# Fitting an antibody to a charged surface on an ArpU regulator

A charged protein surface poses a problem of exchange. Its side chains are already comfortable in water, so a binder must offer them partners that repay the water it displaces, while also fitting the nonpolar patches in between. Here that surface belongs to an ArpU family phage transcriptional regulator from Limosilactobacillus coleohominis, and the binder is an antibody Fv.

Target sequence: MDSFPKYQSKIIITKGSAVVGLLPEIDKKATIDQVRDFFYDDDKYERICRRAGDWGLHSPSMDITGVPGGGAGNSSERKFLTYVDYNNAKRAVDFAVKGCSHDSRLILEHRYITGKRDRLAVYQMVGLLNCGRDKYYSLDDDACWEFADTVETGCEIYHVNPAIIPDFHVRIEKPDDLPTK

Starting antibody: VH: DVQLQESGPSLVKPSQTLSLTCSVTGDSFRGPDWSWIRKFPGNRLEYMGYVDYFGGAYYNPSLKSRISITRDTSKNQYYLDLNSVTTEDTATYYCANKRFKYWGQGTLVTVSA VL: DIVLTQSPATLSVTPGNSVSLSCRASQSVIVHVHWYQQKSHESPRLLIKYTSIRQSGIPSRFRGRGRGTRFRLSINSVETEDFGMYFCQQSFLDLSTFGGGTKLEIK

A model of the two together, with the target as the first chain:
């Protein structure tokens, strides 16, 4: 079942009436680059995996200290919530990857979400996808593009903290009436 | 972390070929495209081109007849060859990834008789 | 080819004051403008990509805005480590090009 959202503009509905409005345009190339930063250059995904998947001997429940009410307990609550947030984030990423089209899912699984030493080389991906070499980069771009949409849905479902998985969509601001200089 | 280092001659005579090597260390399997950029005296930067993972290259049209960018994936090295150089090719040469997040330290190449 | 024109060529400022650097493209590049800082004897450092997205480790006093053909880099409360060259770059076309730079120097 692969009925996840496409990268097209979303319909905005307000107060129980259907209002068809234009969403801000999204820059595809820039959005793909933000997804790649998340997996490759910022190592944010590796951090998510480490903090979410370490339930065994390093369970945060063993390290939890009580947090007094109000704002005074923010540091202990952040440690508590940060652990929960990473678990939710991991689930959101898994959801997002499984929701992508077949080729995109294979690319994300073997090039992005697997461990760095287990990632397939590009020539192996070309063989796996049975595609031409020139087409691989287009398919890789498409995978990142799909992920930006599907992870947004995953983050909504699992209530992911935006500080852990940001909105990857790079929006093009509407033209302003700028004074000429 | 990814680190890039340019190497090659610092002095090249006119009409010769300038050959530089970019050596990449760290998480190099994740950077499929590598670029060469040069900075002229006077601080003008010029994008020279890139090579992709499969060895395909894109070149600045102003250099296309003289430039070759290649790679050796087994060594994580990327190469610049610029033929028929003149004194106008004197510059500091940088390698960088296509996303320009990682840059080498640069190497000054002087072209003079 | 897309020509990027940076202005001013040199900007003298007293630390603590704010500045704004301009980059104008000869044709629309949408939001595909990136900003670099280059200090003496160093390689360029990516500050902001895609007009407004600050890179990790870049202080919040650096902000980018713009779209189309007009772009600006703002630096609130300039610090002494901010002096150096600033370049804009477009990546809208396959042939990436750089502006001529703005030198930010102490007044």
């Amino acid at each position: 079942m692969d009925s996840f959202p496409k990268y097209q503009s979303k319909i905005i509905i307000t107060k129980g009436s259907a209002v068809v409005g234009l969403l801000p345009e999204i820059d595809k190339k820039a959005t793909i680059d933000q997804v790649r930063d998340f997996f490759y250059d910022d190592d944010k995904y590796e951090r998510i995996c480490r903090r979410a998947g370490d339930w065994g001997l390093h369970s945060p429940s063993m390290d939890i200290t009580g947090v007094p009410g109000g704002g005074a307990g923010n540091s202990s609550e952040r440690k508590f919530l940060t652990y929960v947030d990473y678990n939710n984030a991991k689930r959101a990423v898994d959801f997002a990857v499984k929701g992508c089209s077949h080729d995109s899912r294979l690319i994300l699984e073997h090039r992005y979400i697997t461990g760095k030493r287990d990632r397939l080389a590009v020539y192996q991906m070309v063989g796996l996808l049975n595609c031409g070499r020139d087409k691989y980069y287009s398919l890789d771009d498409d995978a990142c593009w799909e992920f930006a949409d599907t992870v947004e849905t995953g983050c909504e479902i699992y209530h992911v903290n935006p500080a852990i998985i940001p909105d990857f969509h790079v929006r093009i601001e509407k033209p302003d009436d700028l004074p000429t200089k | 972390d990814v680190q890039l280092q340019e190497s090659g001659p610092s002095l090249v005579k006119p009409s010769q070929t300038l050959s530089l090597t970019c050596s990449v260390t760290g998480d190099s399997f994740r950077g499929p495209d590598w670029s060469w950029i040069r900075k002229f005296p006077g601080n003008r930067l010029e994008y020279m081109g890139y090579v992709d993972y499969f060895g395909g290259a894109y070149y600045n049209p102003s250099l296309k007849s003289r430039i070759s960018i290649t790679r050796d994936t087994s060594k994580n090295q990327y190469y610049l060859d610029l033929n028929s150089v003149t004194t106008e090719d004197t510059a500091t040469y940088y390698c960088a990834n296509k996303r320009f997040k990682y840059w080498g330290q640069g190497t000054l190449v002087t072209v003079s008789a | 080819d897309i020509v990027l024109t940076q202005s001013p060529a040199t900007l003298s400022v007293t630390p603590g004051n704010s500045v704004s650097l301009s980059c104008r493209a000869s044709q629309s590049v949408i939001v595909h403008v990136h900003w670099y800082q280059q200090k003496s004897h160093e390689s360029p450092r990516l500050l902001i990509k895609y007009t407004s997205i600050r890179q990790s480790g870049i202080p919040s006093r650096f902000r980018g805005r713009g779209r189309g053909t007009r772009f600006r880099l703002s630096i609130n409360s300039v610090e002494t480590e901010d002096f150096g060259m600033y370049f804009c770059q477009q990546s809208f076309l396959d042939l990436s090009t750089f502006g001529g730079g703005t030198k930010l120097e102490i007044k």

All structures and binding effects here are computed predictions, with none measured in a laboratory. Numbering runs sequentially along each chain instead of following an antibody scheme. Each variant is built on, and compared with, the best design so far, called the reference.

## The heavy-chain loops and the acidic helix

Q: Are heavy-chain P32->N, Y53->A and F54->L likely to make the binder stickier toward the target?

A: No, it is predicted to be far less sticky. In the reference, heavy-chain Y53 and F54 both rest on target V122. The tyrosine also makes a backbone hydrogen bond with target Y137, and the phenylalanine lies against target R133 and Y137. Heavy-chain P32 has no lasting contact. The variant cannot be placed reliably on the target, so its contacts cannot tell us which replacement is responsible.

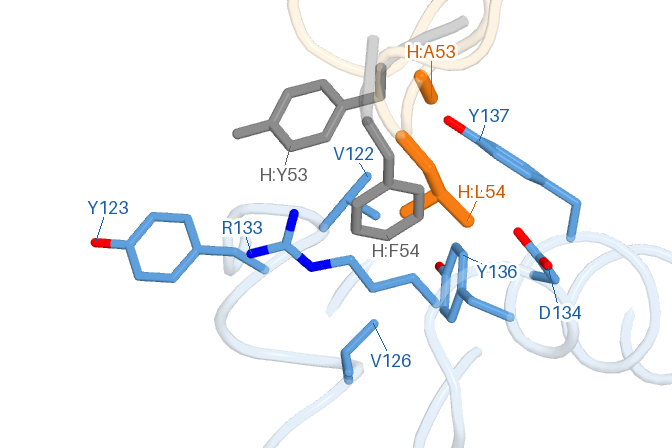
Heavy-chain F54->L and Y53->A are overlaid on the reference pose, with old side chains gray, new ones orange, and target residues including V122, R133 and Y137 blue. These views use one predicted model apiece and draw its polar contacts as dashes; the text goes by what most predictions agree on, which may be fewer bonds.

Q: Is the variant with heavy-chain R30->T and R99->Q plus light-chain S56->T an improvement or a regression?

A: A large regression in predicted binding. Heavy-chain R99 forms salt bridges with target D33, D37 and D41, a row of acids along and just beyond a helix. Neutral glutamine cannot supply that charge, a plausible reason why no dependable pose emerges. However, the variant also alters heavy-chain R30, beside target Y40 and R119, and light-chain S56, which grazes target D42.

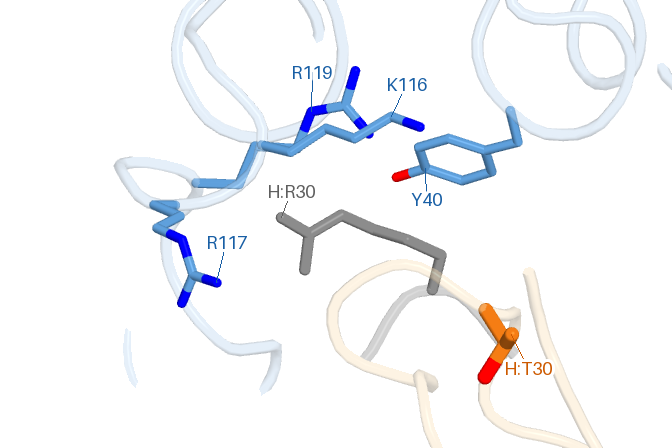
Heavy-chain R30->T is overlaid on the reference pose near target Y40 and R119.

Q: Do heavy-chain D27->N and D52->L with light-chain Y50->V give a stronger or weaker binder?

A: Much weaker, by prediction, with no settled pose. Light-chain Y50 lies against target A30 and D33, heavy-chain D52 meets target Y137, and heavy-chain D27 has no regular partner. A short, branched valine may be unable to cover the helix as tyrosine does, though its effect is not isolated.

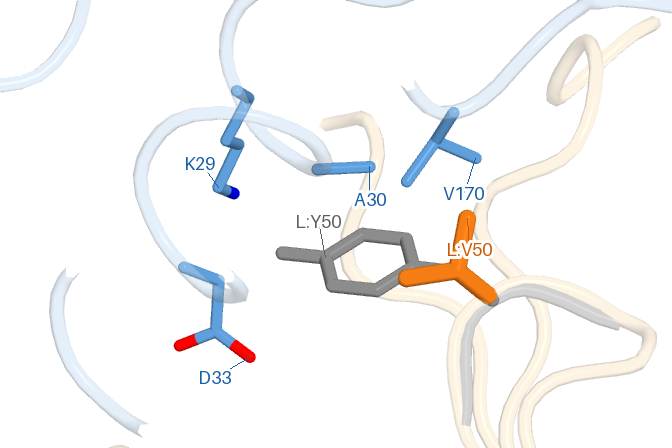
Light-chain Y50->V is overlaid on the reference pose beside target K29, A30 and D33.

Q: Are heavy-chain D52->E, Y53->F and Y102->Q harmful or helpful?

A: Harmful to modelled binding, apparently. Heavy-chain D52 and Y53 sit at target Y137, while heavy-chain Y102 only brushes target D41. The first two replacements look mild, adding a methylene and removing a hydroxyl, yet the pose becomes uncertain. The contacts leave the cause open.

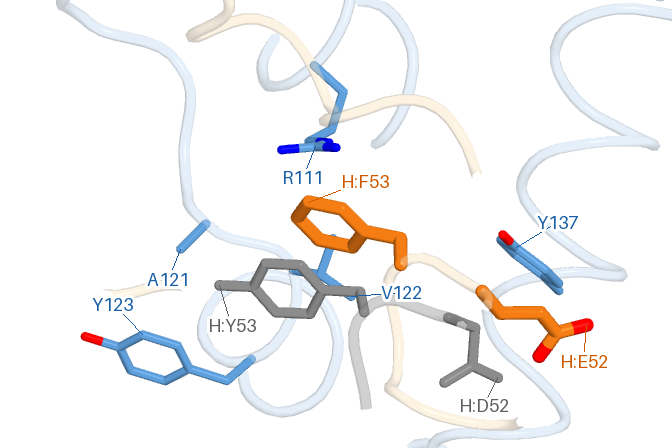
Heavy-chain Y53->F and D52->E appear with target V122, Y123 and Y137.

## Around the target's valine and tyrosine patch

Q: Does the variant with heavy-chain F54->L and K101->R plus light-chain F92->D lose affinity?

A: No, it gains predicted affinity and becomes the reference. Heavy-chain L54 keeps the contacts with target V122 and R133, and meets Y123 in place of Y137. Heavy-chain R101 trades lysine's salt bridge to target D41 for one to D42, while hydrogen bonding to the D41 backbone.

Light-chain D92 lightly touches target K29, where phenylalanine had no stable contact, and light-chain R67 gains a salt bridge with target E25. Both packing and charge pairing may contribute, and all three replacements carry forward.

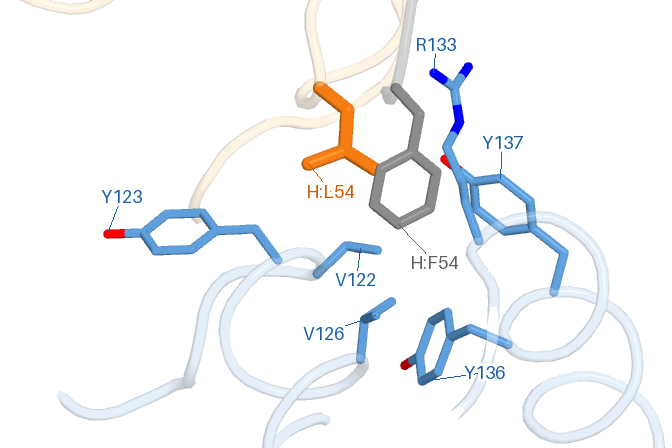
Heavy-chain F54->L is shown among target V122, Y123, R133 and Y137.

Q: Are heavy-chain Y53->D, G56->D and R99->Q likely to make the binder stickier?

A: No, it is expected to be less sticky. Heavy-chain D53 stays against target V122 and hydrogen bonds to Y137, while heavy-chain D56 turns a faint contact with target R133 into a salt bridge. But heavy-chain Q99 merely skims target D33, giving up arginine's salt bridges, and heavy-chain R101 loses its hydrogen bond to target D41. The losses at the acidic row probably outweigh the gains.

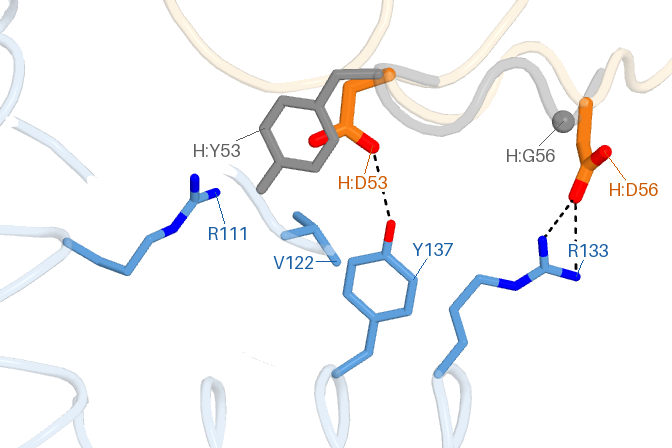
Heavy-chain Y53->D and G56->D appear with target V122, R133 and Y137.

Q: Are heavy-chain Y53->A and G56->K with light-chain D92->F an improvement or a regression?

A: A large regression in computed binding. The variant removes a ring beside target V122, adds positive charge near target R133, and withdraws an acid from beside target K29. Any of these could matter, but without a trustworthy pose the explanation remains unclear.

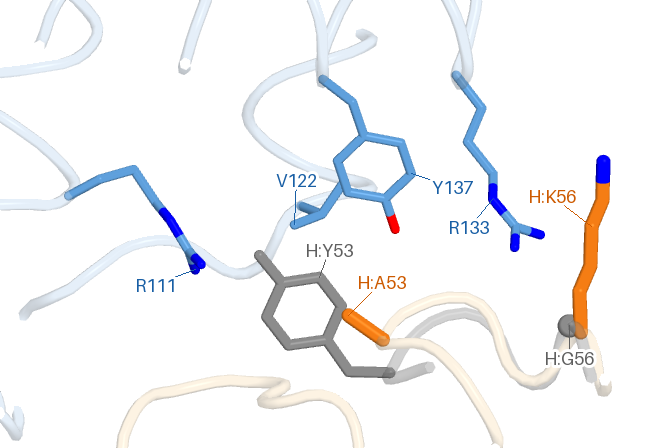
Heavy-chain Y53->A and G56->K are overlaid on the reference pose near target V122, R133 and Y137.

## The first heavy-chain loop and its neighbours

Q: Do heavy-chain R30->D, G31->I and Y53->A give a stronger or weaker binder?

A: Stronger, by prediction, and all three replacements enter the reference. Heavy-chain R30 only grazes target R111 and R119, which share its positive charge. Aspartate instead forms a salt bridge with target R119 and rests on Y40, so the charge reversal is a plausible contributor.

Heavy-chain A53 still touches target V122 and makes a backbone hydrogen bond with Y137, suggesting that the ring is dispensable here. Heavy-chain I31, like the glycine before it, finds no lasting partner. The gain comes despite heavy-chain R101 losing its salt bridge to target D42.

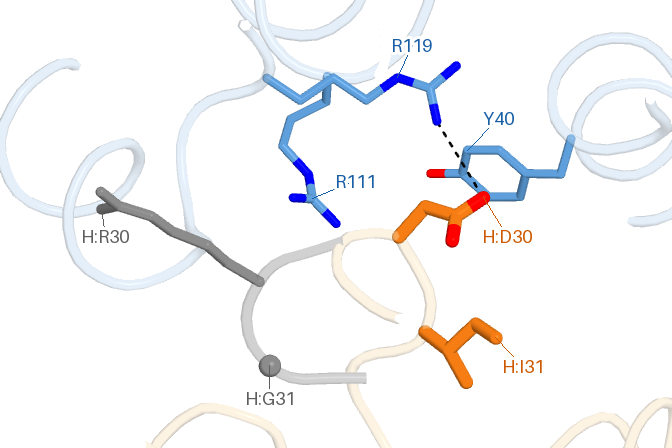
Heavy-chain R30->D and G31->I appear near target Y40, R111 and R119, with the old binder overlaid on the new pose.

Q: Are heavy-chain P32->N and F100->L with light-chain L95->I harmful or helpful?

A: Harmful, the prediction suggests. Of the old residues, only heavy-chain P32 reaches the target, brushing V122 and Y137, and none of the new ones holds a contact. The effect looks indirect. Heavy-chain D30 loses target Y40 and R119, and heavy-chain D1 approaches the like-charged target D43. New contacts from heavy-chain I31 to target R111 and heavy-chain R101 to target D42 seemingly fail to compensate.

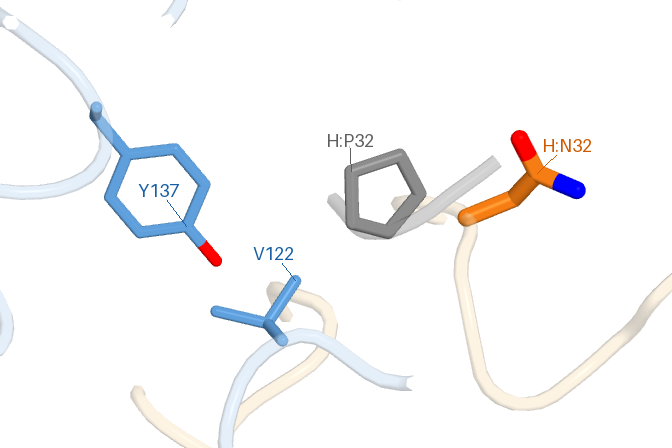
Heavy-chain P32->N is shown with target V122 and Y137.

Q: Does the variant with heavy-chain P32->N and G56->K plus light-chain L93->E lose affinity?

A: No, predicted affinity is about preserved, and the reference stays. None of the new residues engages the target, and the old ones touch it faintly at most. Heavy-chain D30 again loses target Y40 and R119, but heavy-chain I31 now lies against target Y40 and R111, with a backbone hydrogen bond to the latter. This loop may have more than one workable arrangement.

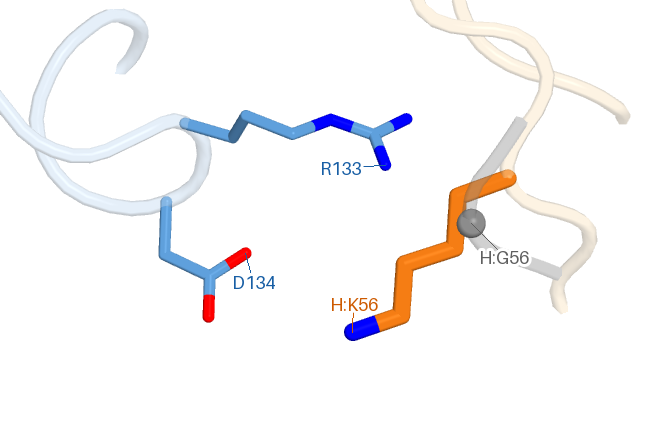
Heavy-chain G56->K is shown with target R133 and D134.

Q: Are heavy-chain F29->W, R99->H and R101->F likely to make the binder stickier?

A: No, it is modelled as far less sticky, with no reliable placement. Heavy-chain F29 nestles against target R119, L120 and A121, where tryptophan may be too bulky. Mostly neutral histidine is unlikely to maintain the salt bridges from heavy-chain R99 to target D33 and D37, and replacing heavy-chain R101 removes another positive charge beside target D41.

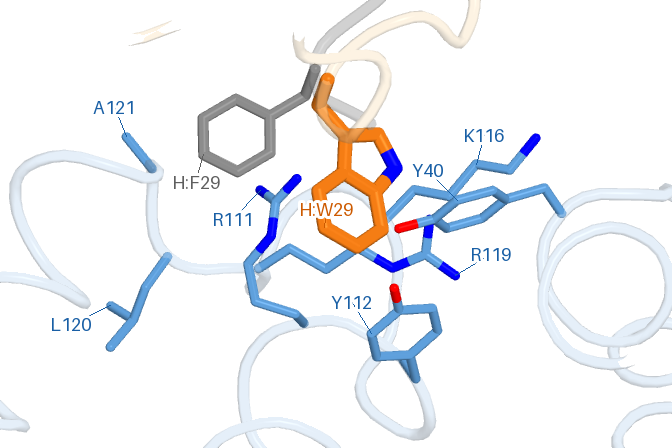
Heavy-chain F29->W is overlaid on the reference pose beside target R119, L120 and A121.

Q: Are heavy-chain F29->Y and D52->A with light-chain V31->Y an improvement or a regression?

A: A large predicted regression, and the antibody sits differently. Heavy-chain Y29 loses phenylalanine's contacts with target R119 through A121, and heavy-chain A52 loses target Y137. Light-chain V31 touches target D27 and I172, whereas tyrosine there hydrogen bonds to target R36 and Y112. These bonds belong to another pose, so they cannot be read as additions to the existing interface.

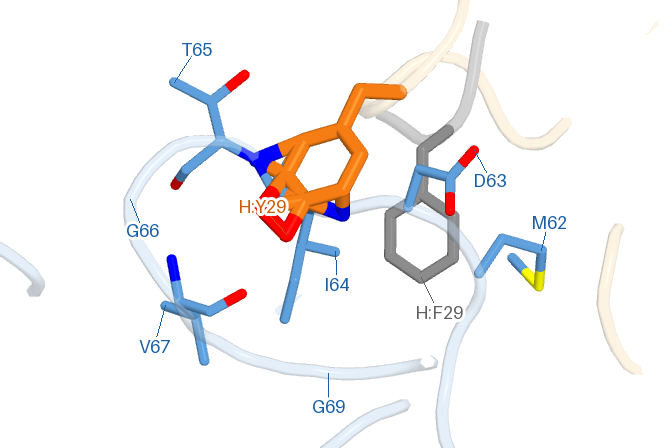
Heavy-chain F29->Y appears near target M62 through V67, with the old binder overlaid on the new pose.

## The light chain along the helix

Q: Do heavy-chain R101->I with light-chain Y50->G and S91->T give a stronger or weaker binder?

A: Much weaker, as computed, and the pose shifts. Heavy-chain I101 loses the contact with target D41. Light-chain G50 hardly reaches target D33, where tyrosine covers K29, A30 and D33. The backbone hydrogen bond at light-chain position 91 moves from target K29 to K116. Disturbing several supports together probably dislodges the antibody.

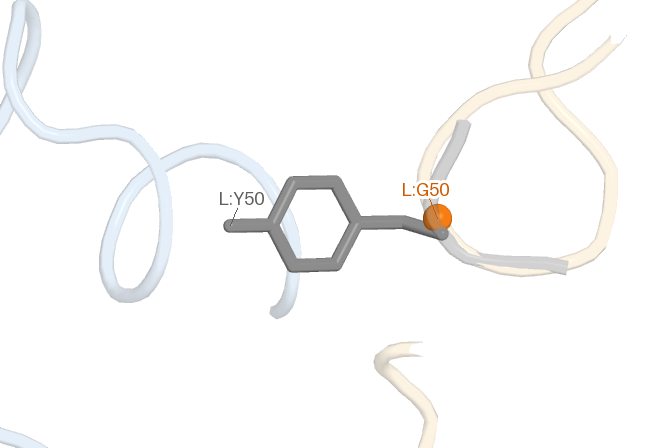
Light-chain Y50->G appears with the old binder overlaid on the new pose and no target residue close enough to draw.

Q: Are heavy-chain D30->E with light-chain K49->R and Y50->V harmful or helpful?

A: Very harmful to predicted binding, leaving no convincing pose. Charge is conserved, but the salt bridges from heavy-chain D30 to target R119 and light-chain K49 to target D33 and D37 may depend on side-chain length. Alternatively, losing the light-chain Y50 ring from the helix could account for the drop.

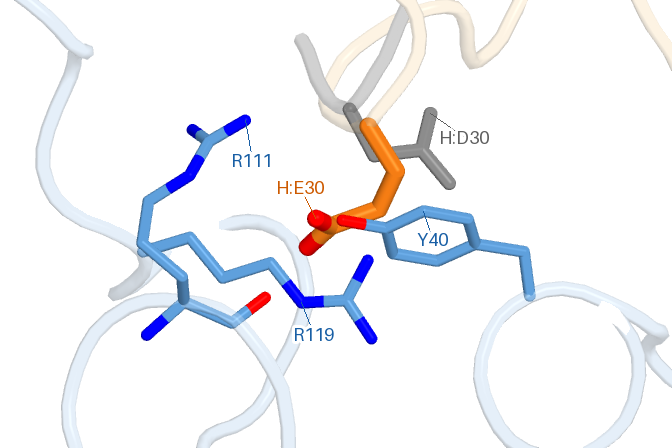
Heavy-chain D30->E is overlaid on the reference pose near target Y40, R111 and R119.

Q: Does the variant with heavy-chain G56->V and Y58->T plus light-chain S91->D lose affinity?

A: Yes, predicted affinity falls. Light-chain D91 keeps its backbone hydrogen bond with target K29 and adds a salt bridge. However, the heavy-chain replacements give up slight contacts with target R133 and D134. Hydrogen bonds also vanish between heavy-chain R99 and target D33, light-chain R67 and target E173, and light-chain D92 and target K29. The new charge pair may not repay these scattered losses.

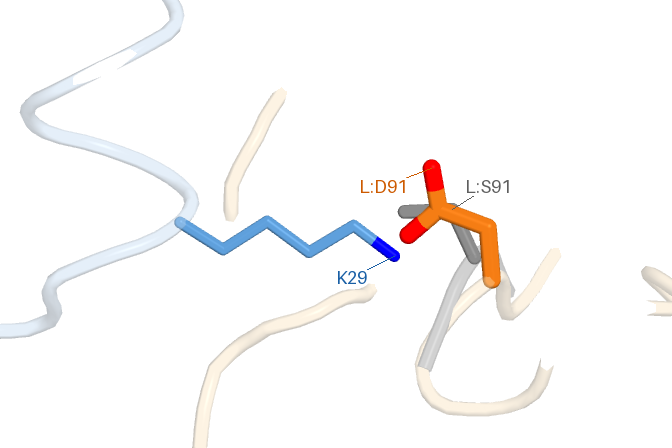
Light-chain S91->D is shown beside target K29.

Q: Are heavy-chain R99->N with light-chain V31->I and Y50->V likely to make the binder stickier?

A: No, it is expected to be far less sticky, and its pose is unresolved. Heavy-chain R99 and light-chain Y50 both meet target D33, so the helix presumably loses charge pairing and aromatic cover together. Any effect of enlarging light-chain V31, beside target D27 and I172, cannot be separated out.

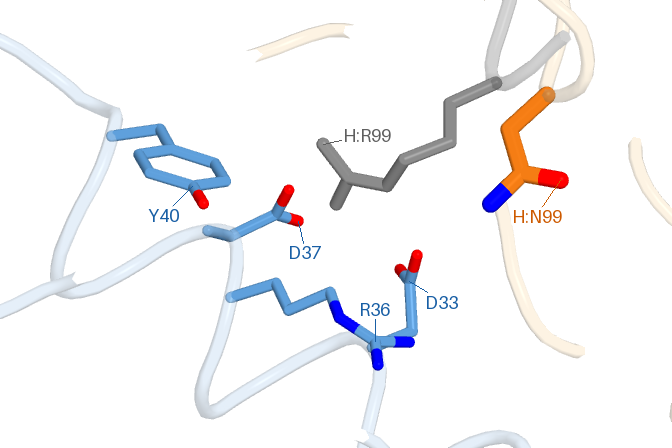
Heavy-chain R99->N is overlaid on the reference pose near target D33, R36 and D37.

## The whole interface

The best design comes from the heavy-chain R30->D, G31->I and Y53->A variant, which inherits heavy-chain F54->L and K101->R and light-chain F92->D. Its predicted binding is far better than that of the starting antibody, and its interface is modelled with confidence.

Final antibody: VH: DVQLQESGPSLVKPSQTLSLTCSVTGDSFDIPDWSWIRKFPGNRLEYMGYVDALGGAYYNPSLKSRISITRDTSKNQYYLDLNSVTTEDTATYYCANKRFRYWGQGTLVTVSA VL: DIVLTQSPATLSVTPGNSVSLSCRASQSVIVHVHWYQQKSHESPRLLIKYTSIRQSGIPSRFRGRGRGTRFRLSINSVETEDFGMYFCQQSDLDLSTFGGGTKLEIK

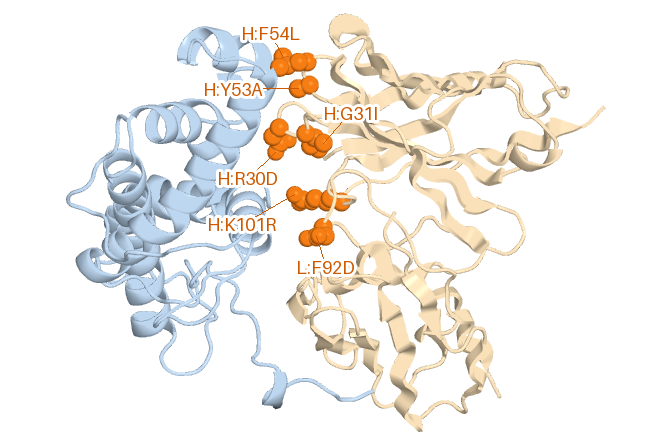
The final complex shows the target in pale blue and the binder in pale orange, with side chains that differ from the start as orange spheres.

The predictions favor positive side chains facing target D33 and D37, supplied by heavy-chain R99 and light-chain K49, with the ring of light-chain Y50 alongside. Every variant replacing that arginine or tyrosine fares worse, although replacements always come in groups, so individual roles remain inferences.

Around this core, they favor phenylalanine at heavy-chain position 29, an acid at 30 near target R119, and arginine at 101 beside target D41. Nonpolar heavy-chain A53 and L54 suffice at target V122, while heavy-chain D52 meets target Y137. Light-chain S91 and D92 hold target K29 through backbone hydrogen bonds, and light-chain V31, R65, R67 and R72 rest against the target's C-terminal stretch.

The predictions argue against neutralizing the partners of the acidic helix, shrinking its aromatic cover, or accepting a new salt bridge at the cost of established contacts elsewhere.